Designing a minibinder against an EthD domain-containing protein

The target is an EthD domain-containing protein: MGNDVEESALVKVFWLLKRAEGLSPEAFADWWLNRHAPYIASRQGRHLAYYSVNLRTGDDAALPAGTGIQSDWDGIAEEIFHSEADARAALSLPSAPEGRADVLAHVSRFERIIVSEHVIIGTGLGTQL

The starting binder is: SYFPYLMDFIHSSKESLELFNKASNTKDPEEKQRLIQELKRLQAKFLKEKGVSAEQQEAEEALLERVFKMQDKFFI

In silico complex, binder last:
């Protein structure tokens, strides 16, 4: 398309993951970075403007004293789809059940949060494409 | 140190992958259950060939069941 012939709103999604019982943090990270994320990228990449995996570091990586809040999530994936249609297409791919099974095999708890991104400082993720 | 075999099973053969995808995408509940039962039969053969412990076999069977139970929770 040339200029803005059609309006397209990015769809940003967070996935919070906790590793399955019996998996070490190292095995979980290896699975996520080296198996799951490349698989998702290969299947869904055309629909994604941005995709990152964010692994929880040790507690000493937290902000200096005073946070007080503890979480046991092991990491957060960020996905930005080009549009709602792209998000629906990605979730409806014939391979989507495999991706979900892969998550369920390695994750004991997950949550999906669809957000409205409001950039206060910097450039919004996914708009640089 | 436990590591699940489910994805290795699904990708172990063309038959396993196709059956998994067909069972996952079938809307008719009776046909879906028939396909899941056939998939469980293939999984049992795969796990036997791997020589996994009885405890791991039970865990893998429960995992497959959980996958199908949770599929409806991933969609609206």
């Amino acid at each position: 398309m040339g200029n803005d012939v059609e309006e397209s709103a990015l769809v940003k999604v967070f996935w919070l993951l906790k590793r399955a019982e019996g998996l070490s943090p190292e095995a979980f990270a290896d699975w996520w970075l080296n198996r799951h994320a490349p698989y998702i990228a290969s299947r869904q990449g055309r629909h994604l403007a941005y995709y990152s995996v964010n692994l929880r570091t040790g507690d000493d990586a937290a902000l200096p004293a005073g946070t007080g809040i503890q979480s046991d999530w092991d990491g957060i994936a960020e996905e930005i789809f080009h549009s709602e249609a792209d998000a629906r297409a990605a979730l409806s791919l014939p391979s989507a059940p495999e991706g979900r099974a892969d998550v369920l095999a390695h994750v004991s708890r997950f949550e999906r949060i669809i957000v409205s991104e409001h950039v206060i400082i910097g450039t919004g993720l996914g708009t640089q494409l | 140190s436990y590591f699940p075999y489910l994805m290795d099973f699904i990708h172990s053969s063309k038959e396993s992958l196709e059956l998994f995808n067909k069972a996952s995408n079938t809307k008719d509940p009776e046909e879906k259950q028939r396909l899941i039962q056939e998939l469980k039969r293939l999984q049992a053969k795969f796990l036997k060939e791997k020589g996994v412990s009885a405890e791991q076999q039970e865990a893998e069977e429960a995992l497959l069941e959980r996958v199908f139970k949770m599929q409806d929770k991933f969609f609206i």

All structures and binding outcomes here come from computation, and none is measured.

With F74Y+F75R in place, the binder is predicted to underperform the starting design, which remains the reference. Binder Phe74, on helix 4, rests against target Trp15, Arg100 and Phe110, while the following Phe75 grazes target Leu91. Neither replacement keeps a stable contact, and binder Met70 leaves target Phe110. This largely hydrophobic patch may resist the added hydroxyl, the added charge or both.

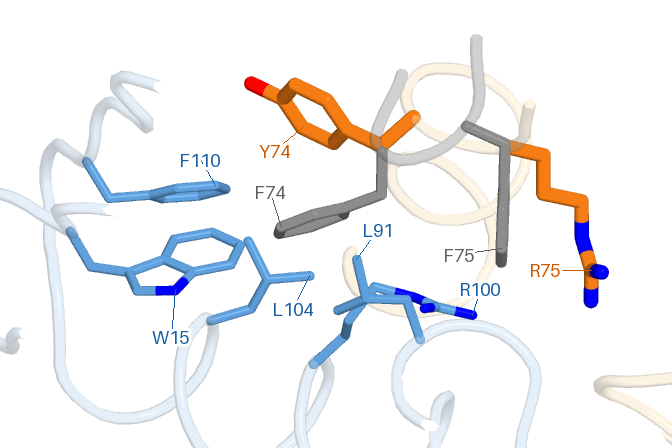
F74Y+F75R near target Trp15, Leu91, Arg100 and Phe110, with old side chains gray, new ones orange and target residues blue. Throughout, dashed lines are the polar contacts of just the one model drawn; the description keeps to bonds found in a majority of the models.

Relative to the reference, F3E+N21L+F75N makes the predicted interaction stronger. In the binder's N-terminal loop, Phe3 lay against target Leu23 and His106; Glu3 now hydrogen-bonds to that histidine and forms a salt bridge with target Arg35. Binder Ser1 and Tyr2 gain hydrogen bonds to the target backbone at Ser24 and Gly22. On helix 2, Leu21 meets target Ser95 where Asn21 only skimmed the surface, and binder Asn75 has no lasting partner. The new polar links plausibly help, though no mutation is isolated. All three enter the reference.

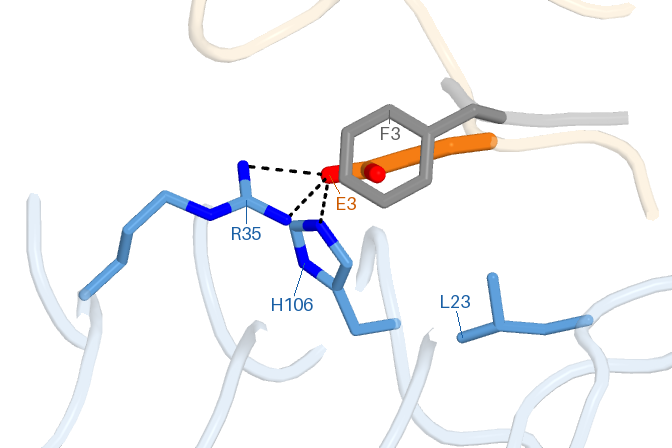
F3E beside target Leu23, Arg35 and His106.

There is reason to expect that L63R makes binding weaker. On binder helix 4, arginine contacts target Ala105 as leucine did, but the binder's N-terminal hydrogen bonds to the target backbone disappear. An alanine methyl offers nothing to a charged group, so leucine is probably the better match.

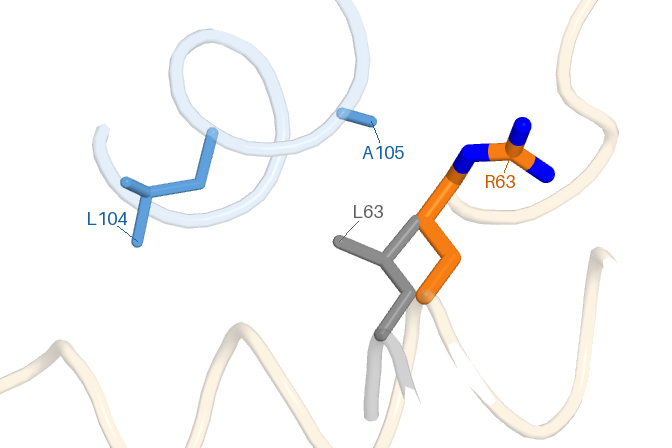
L63R beside target Leu104 and Ala105.

Per the model, M7Y probably impairs recognition of the target severely. Met7, on binder helix 1, fits against target Ala101 and Asp102. Tyrosine gives up both and merely brushes target Arg35, and the N-terminal backbone links are lost. I suspect a flexible methionine can follow the target helix where a rigid ring cannot.

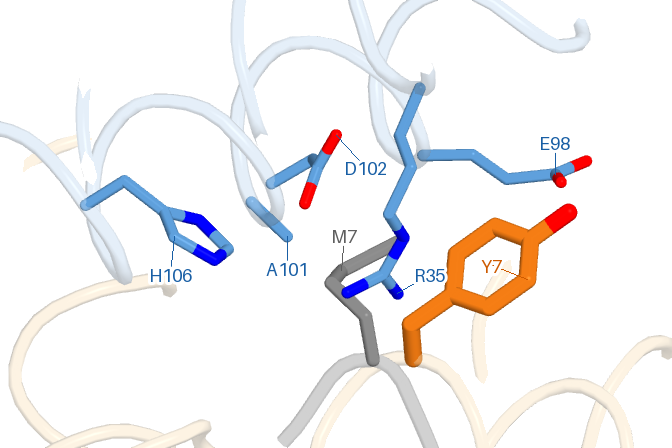
M7Y among target Arg35, Glu98, Ala101 and Asp102.

For M7F+S24P+F74M, the model predicts greatly impaired binding. Binder Phe7 reaches target Tyr39, Glu98 and Asp102 but loses Ala101. Binder Ser24 contacted target Pro97, whereas its proline replacement, a poor helix former, holds no steady contact. Binder Met74 lets go of target Phe110 and scarcely reaches Arg100. With three helices altered together, the damage cannot be assigned to one.

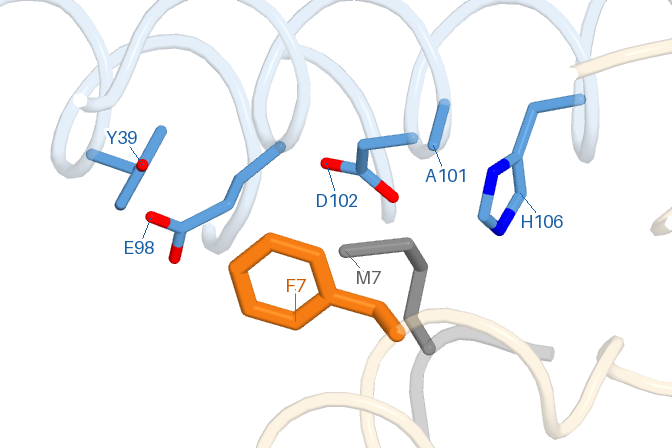
M7F among target Tyr39, Glu98, Ala101 and Asp102.

Consider F20Y+L63K+V67E, which is predicted to worsen binding greatly. In the reference, binder Phe20 covers target Pro97, Glu98 and Ala101, binder Leu63 meets target Ala105, and binder Val67 meets target Ala101 and Leu104. The variant cannot be placed reliably, so there are no new contacts to read. Bringing a hydroxyl and charged groups onto this mostly nonpolar face likely costs too much in desolvation.

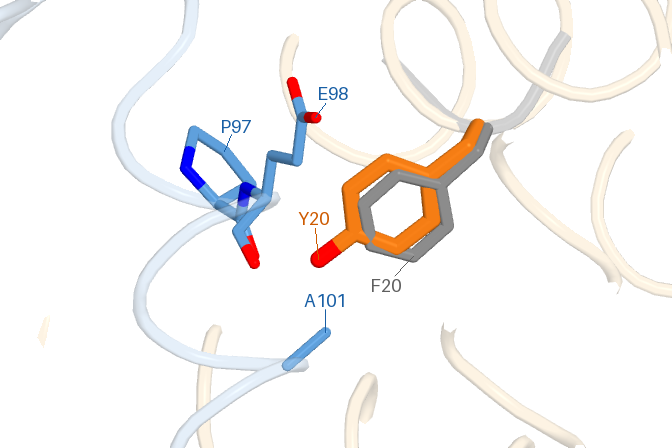
F20Y, laid onto the earlier design's pose, with target Pro97, Glu98 and Ala101.

With L6Y in place, the binder falls far below the reference in predicted binding. Leu6, on binder helix 1, only grazes target Ala101 and Ala105, yet tyrosine leaves the binding mode uncertain. Those light contacts do not explain so large a loss; perhaps there is no room for the ring.

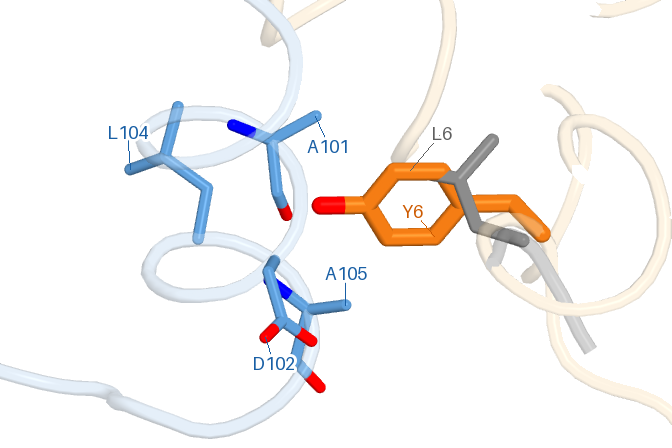
L6Y, superposed on the earlier design's pose, with target Ala101, Asp102, Leu104 and Ala105.

Compared with the reference, L21A weakens the modelled interaction. Binder Leu21 leans on target Ser95, while alanine finds no stable partner, and the N-terminal backbone links also go. This round isolates the position and suggests that leucine's reach is useful.

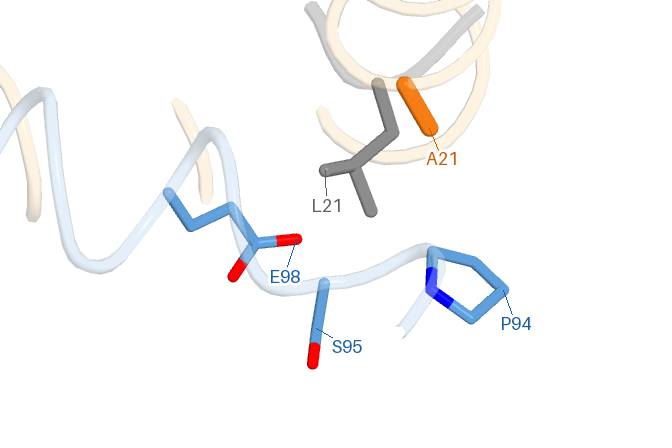
L21A near target Pro94, Ser95 and Glu98.

We can expect R66M to make binding weaker. Arg66, on binder helix 4, lightly touches target Leu104 and Val107. Methionine settles more firmly against that leucine, while binder Glu3 loses its packing against target His106. The local contacts do not account for the result, though arginine's charge or hydrogen-bonding capacity may matter.

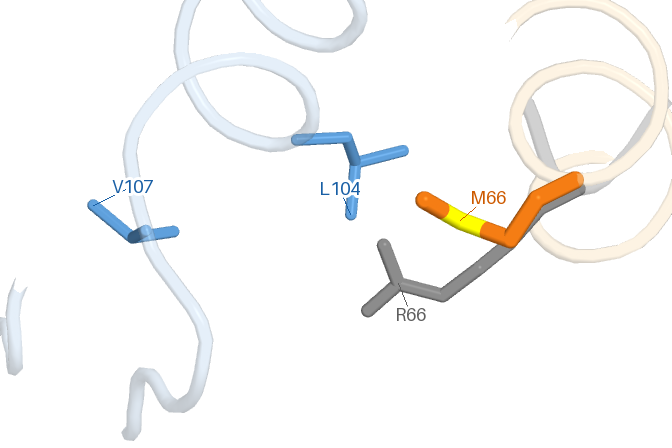
R66M beside target Leu104 and Val107.

According to the model, S1H+L17K+S24L probably impairs recognition by a wide margin. Binder Ser1 hydrogen-bonded to the backbone of target Ser24, binder Leu17 skimmed target Glu98, and the binder's own Ser24 sat against target Pro97. No trustworthy arrangement emerges for the variant. Enlarging either serine could crowd the interface, but the lysine may also contribute.

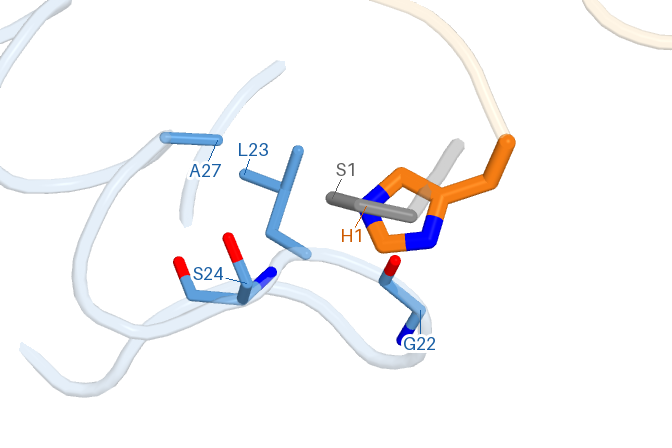
S1H near target Gly22, Leu23, Ser24 and Ala27.

The prediction for E3S+P4A is impaired binding. Binder Ser3 makes a main-chain hydrogen bond with target Ala105, replacing the glutamate's links to target Arg35 and His106. Binder Ala4 loses the contact proline made with that same alanine, and the N-terminus releases target Gly22 and Ser24. The loop may suffer from losing its charge, its stiffness or both.

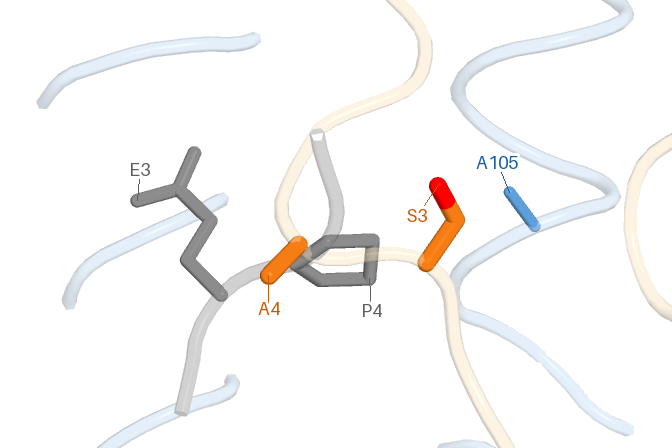
E3S+P4A beside target Ala105, with the old binder laid onto the new pose.

Take E3R+P4A+F20L, which tends to leave predicted binding about where it was. Binder Arg3 has no steady partner, Ala4 hardly reaches target Ala105, and binder Leu20 only brushes the target residues that phenylalanine covered. Binder Tyr2 trades its backbone hydrogen bond for packing against target Ala20, Gly22 and Leu23, which may compensate. The salt bridge and the Phe20 ring thus seem dispensable in this combination. The reference stays unchanged.

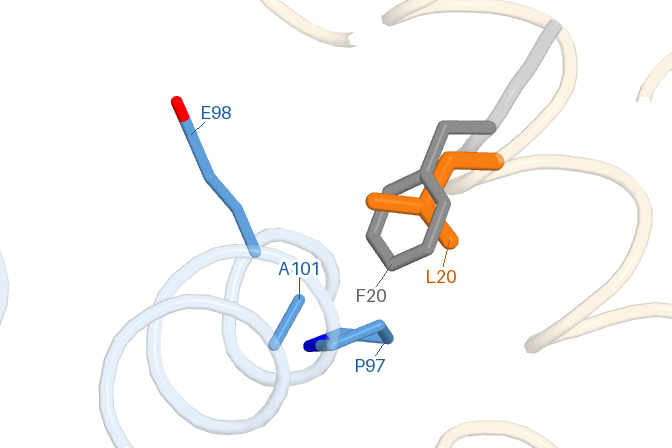
F20L beside target Pro97, Glu98 and Ala101.

Carrying M7Y+F20I+M70Y, the binder is predicted to underperform the reference badly. Binder Met7 and Phe20 converge on target Ala101, and binder Met70 lies against target Leu104. The variant has no dependable placement. Since M7Y was very damaging alone, it could explain the loss, and we learn little about the other two mutations.

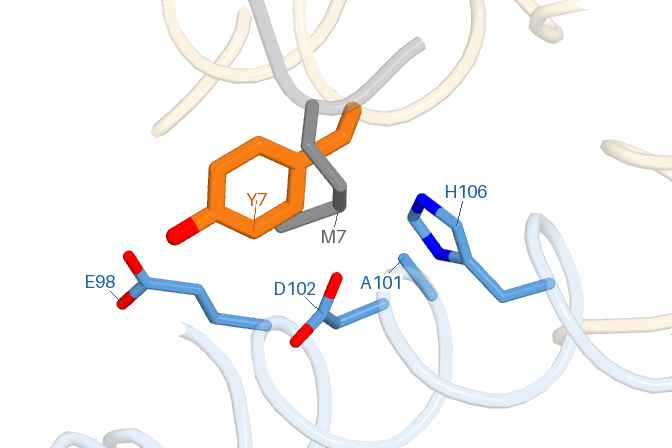
M7Y with target Glu98, Ala101, Asp102 and His106.

Relative to the reference, S1D+H11Y strengthens the computed interaction. Binder Asp1 keeps the hydrogen bond to the backbone of target Ser24 and adds one to its hydroxyl, a natural partner for a carboxylate. On helix 1, Tyr11 both packs against and hydrogen-bonds to target Glu98, as histidine did, and binder Leu21 now reaches that glutamate too. Either mutation could supply the gain, and both join the reference.

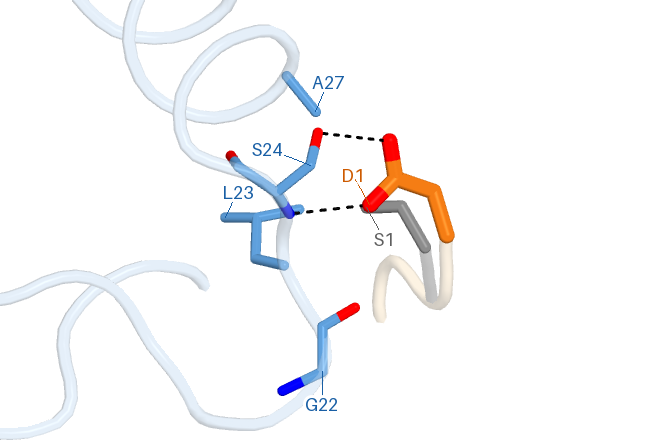
S1D near target Gly22, Leu23, Ser24 and Ala27.

There is reason to expect that V67L makes binding much weaker. On binder helix 4, leucine contacts target Ala101 and Leu104 just as valine did, and binder Leu6 and Leu63 even gain packing there. The contacts do not explain the loss. My guess is that the extra carbon strains an already tight fit.

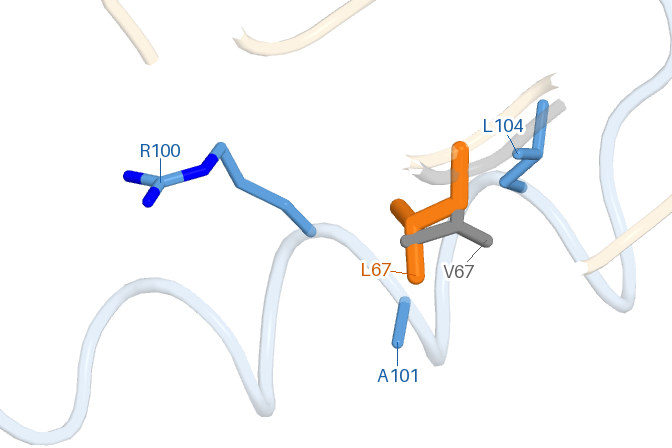
V67L beside target Arg100, Ala101 and Leu104.

Per the model, Q71E probably enhances recognition of the target. Gln71, on binder helix 4, grazed target Pro97; the glutamate instead lies just within reach of target Arg100. No salt bridge appears, although longer-range attraction could help. Binder Leu6 and Leu63 close onto target Ala101 and Leu104, but they also did so with V67L. More distinctive is a new hydrogen bond from binder Arg66 to the backbone of target Ser108. The mutation is kept.

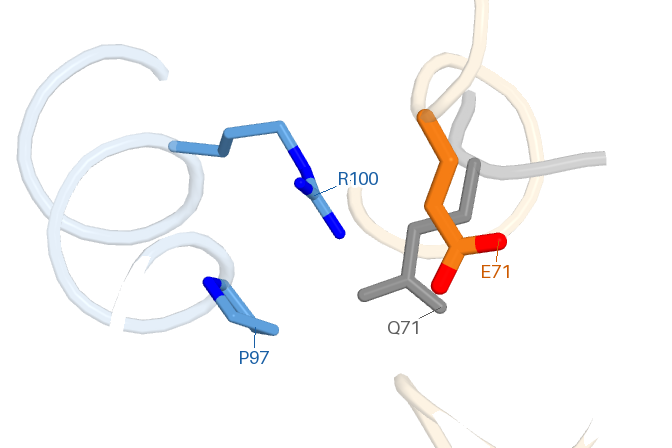
Q71E near target Pro97 and Arg100.

The best design carries S1D+F3E+H11Y+N21L+Q71E+F75N. It is predicted to bind far better than the start, with a confidently modelled interface, and its sequence is: DYEPYLMDFIYSSKESLELFLKASNTKDPEEKQRLIQELKRLQAKFLKEKGVSAEQQEAEEALLERVFKMEDKFNI

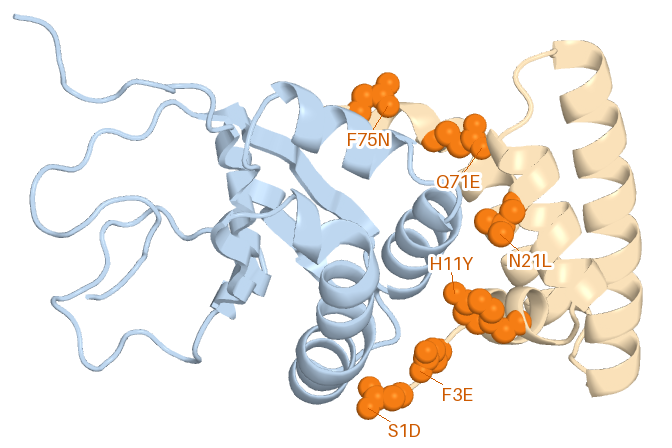
The whole final complex, with the target pale blue, the binder pale orange and side chains that differ from the start as orange spheres.

The predictions favor a closely fitted nonpolar face against the target helix from Pro97 to Ala105. On the binder, that means flexible Met7, compact Val67 and leucines at 6, 21 and 63, supported by Phe20 and Met70. Binder Phe74 extends this face onto target Trp15, Arg100, Val103, Leu104 and Phe110, and seems worth keeping, though it was never changed alone.

Around that core, they favor polar partners: binder Asp1 for target Ser24, binder Glu3 for target Arg35 and His106, and binder Tyr11 for target Glu98, all introduced alongside other mutations. Single mutations support arginine at binder position 66 and glutamate at 71, near target Ser108 and Arg100 respectively. They argue against tyrosine at binder positions 6 or 7, a positive charge at 63, trimming 21 to alanine, and even the small step from valine to leucine at 67.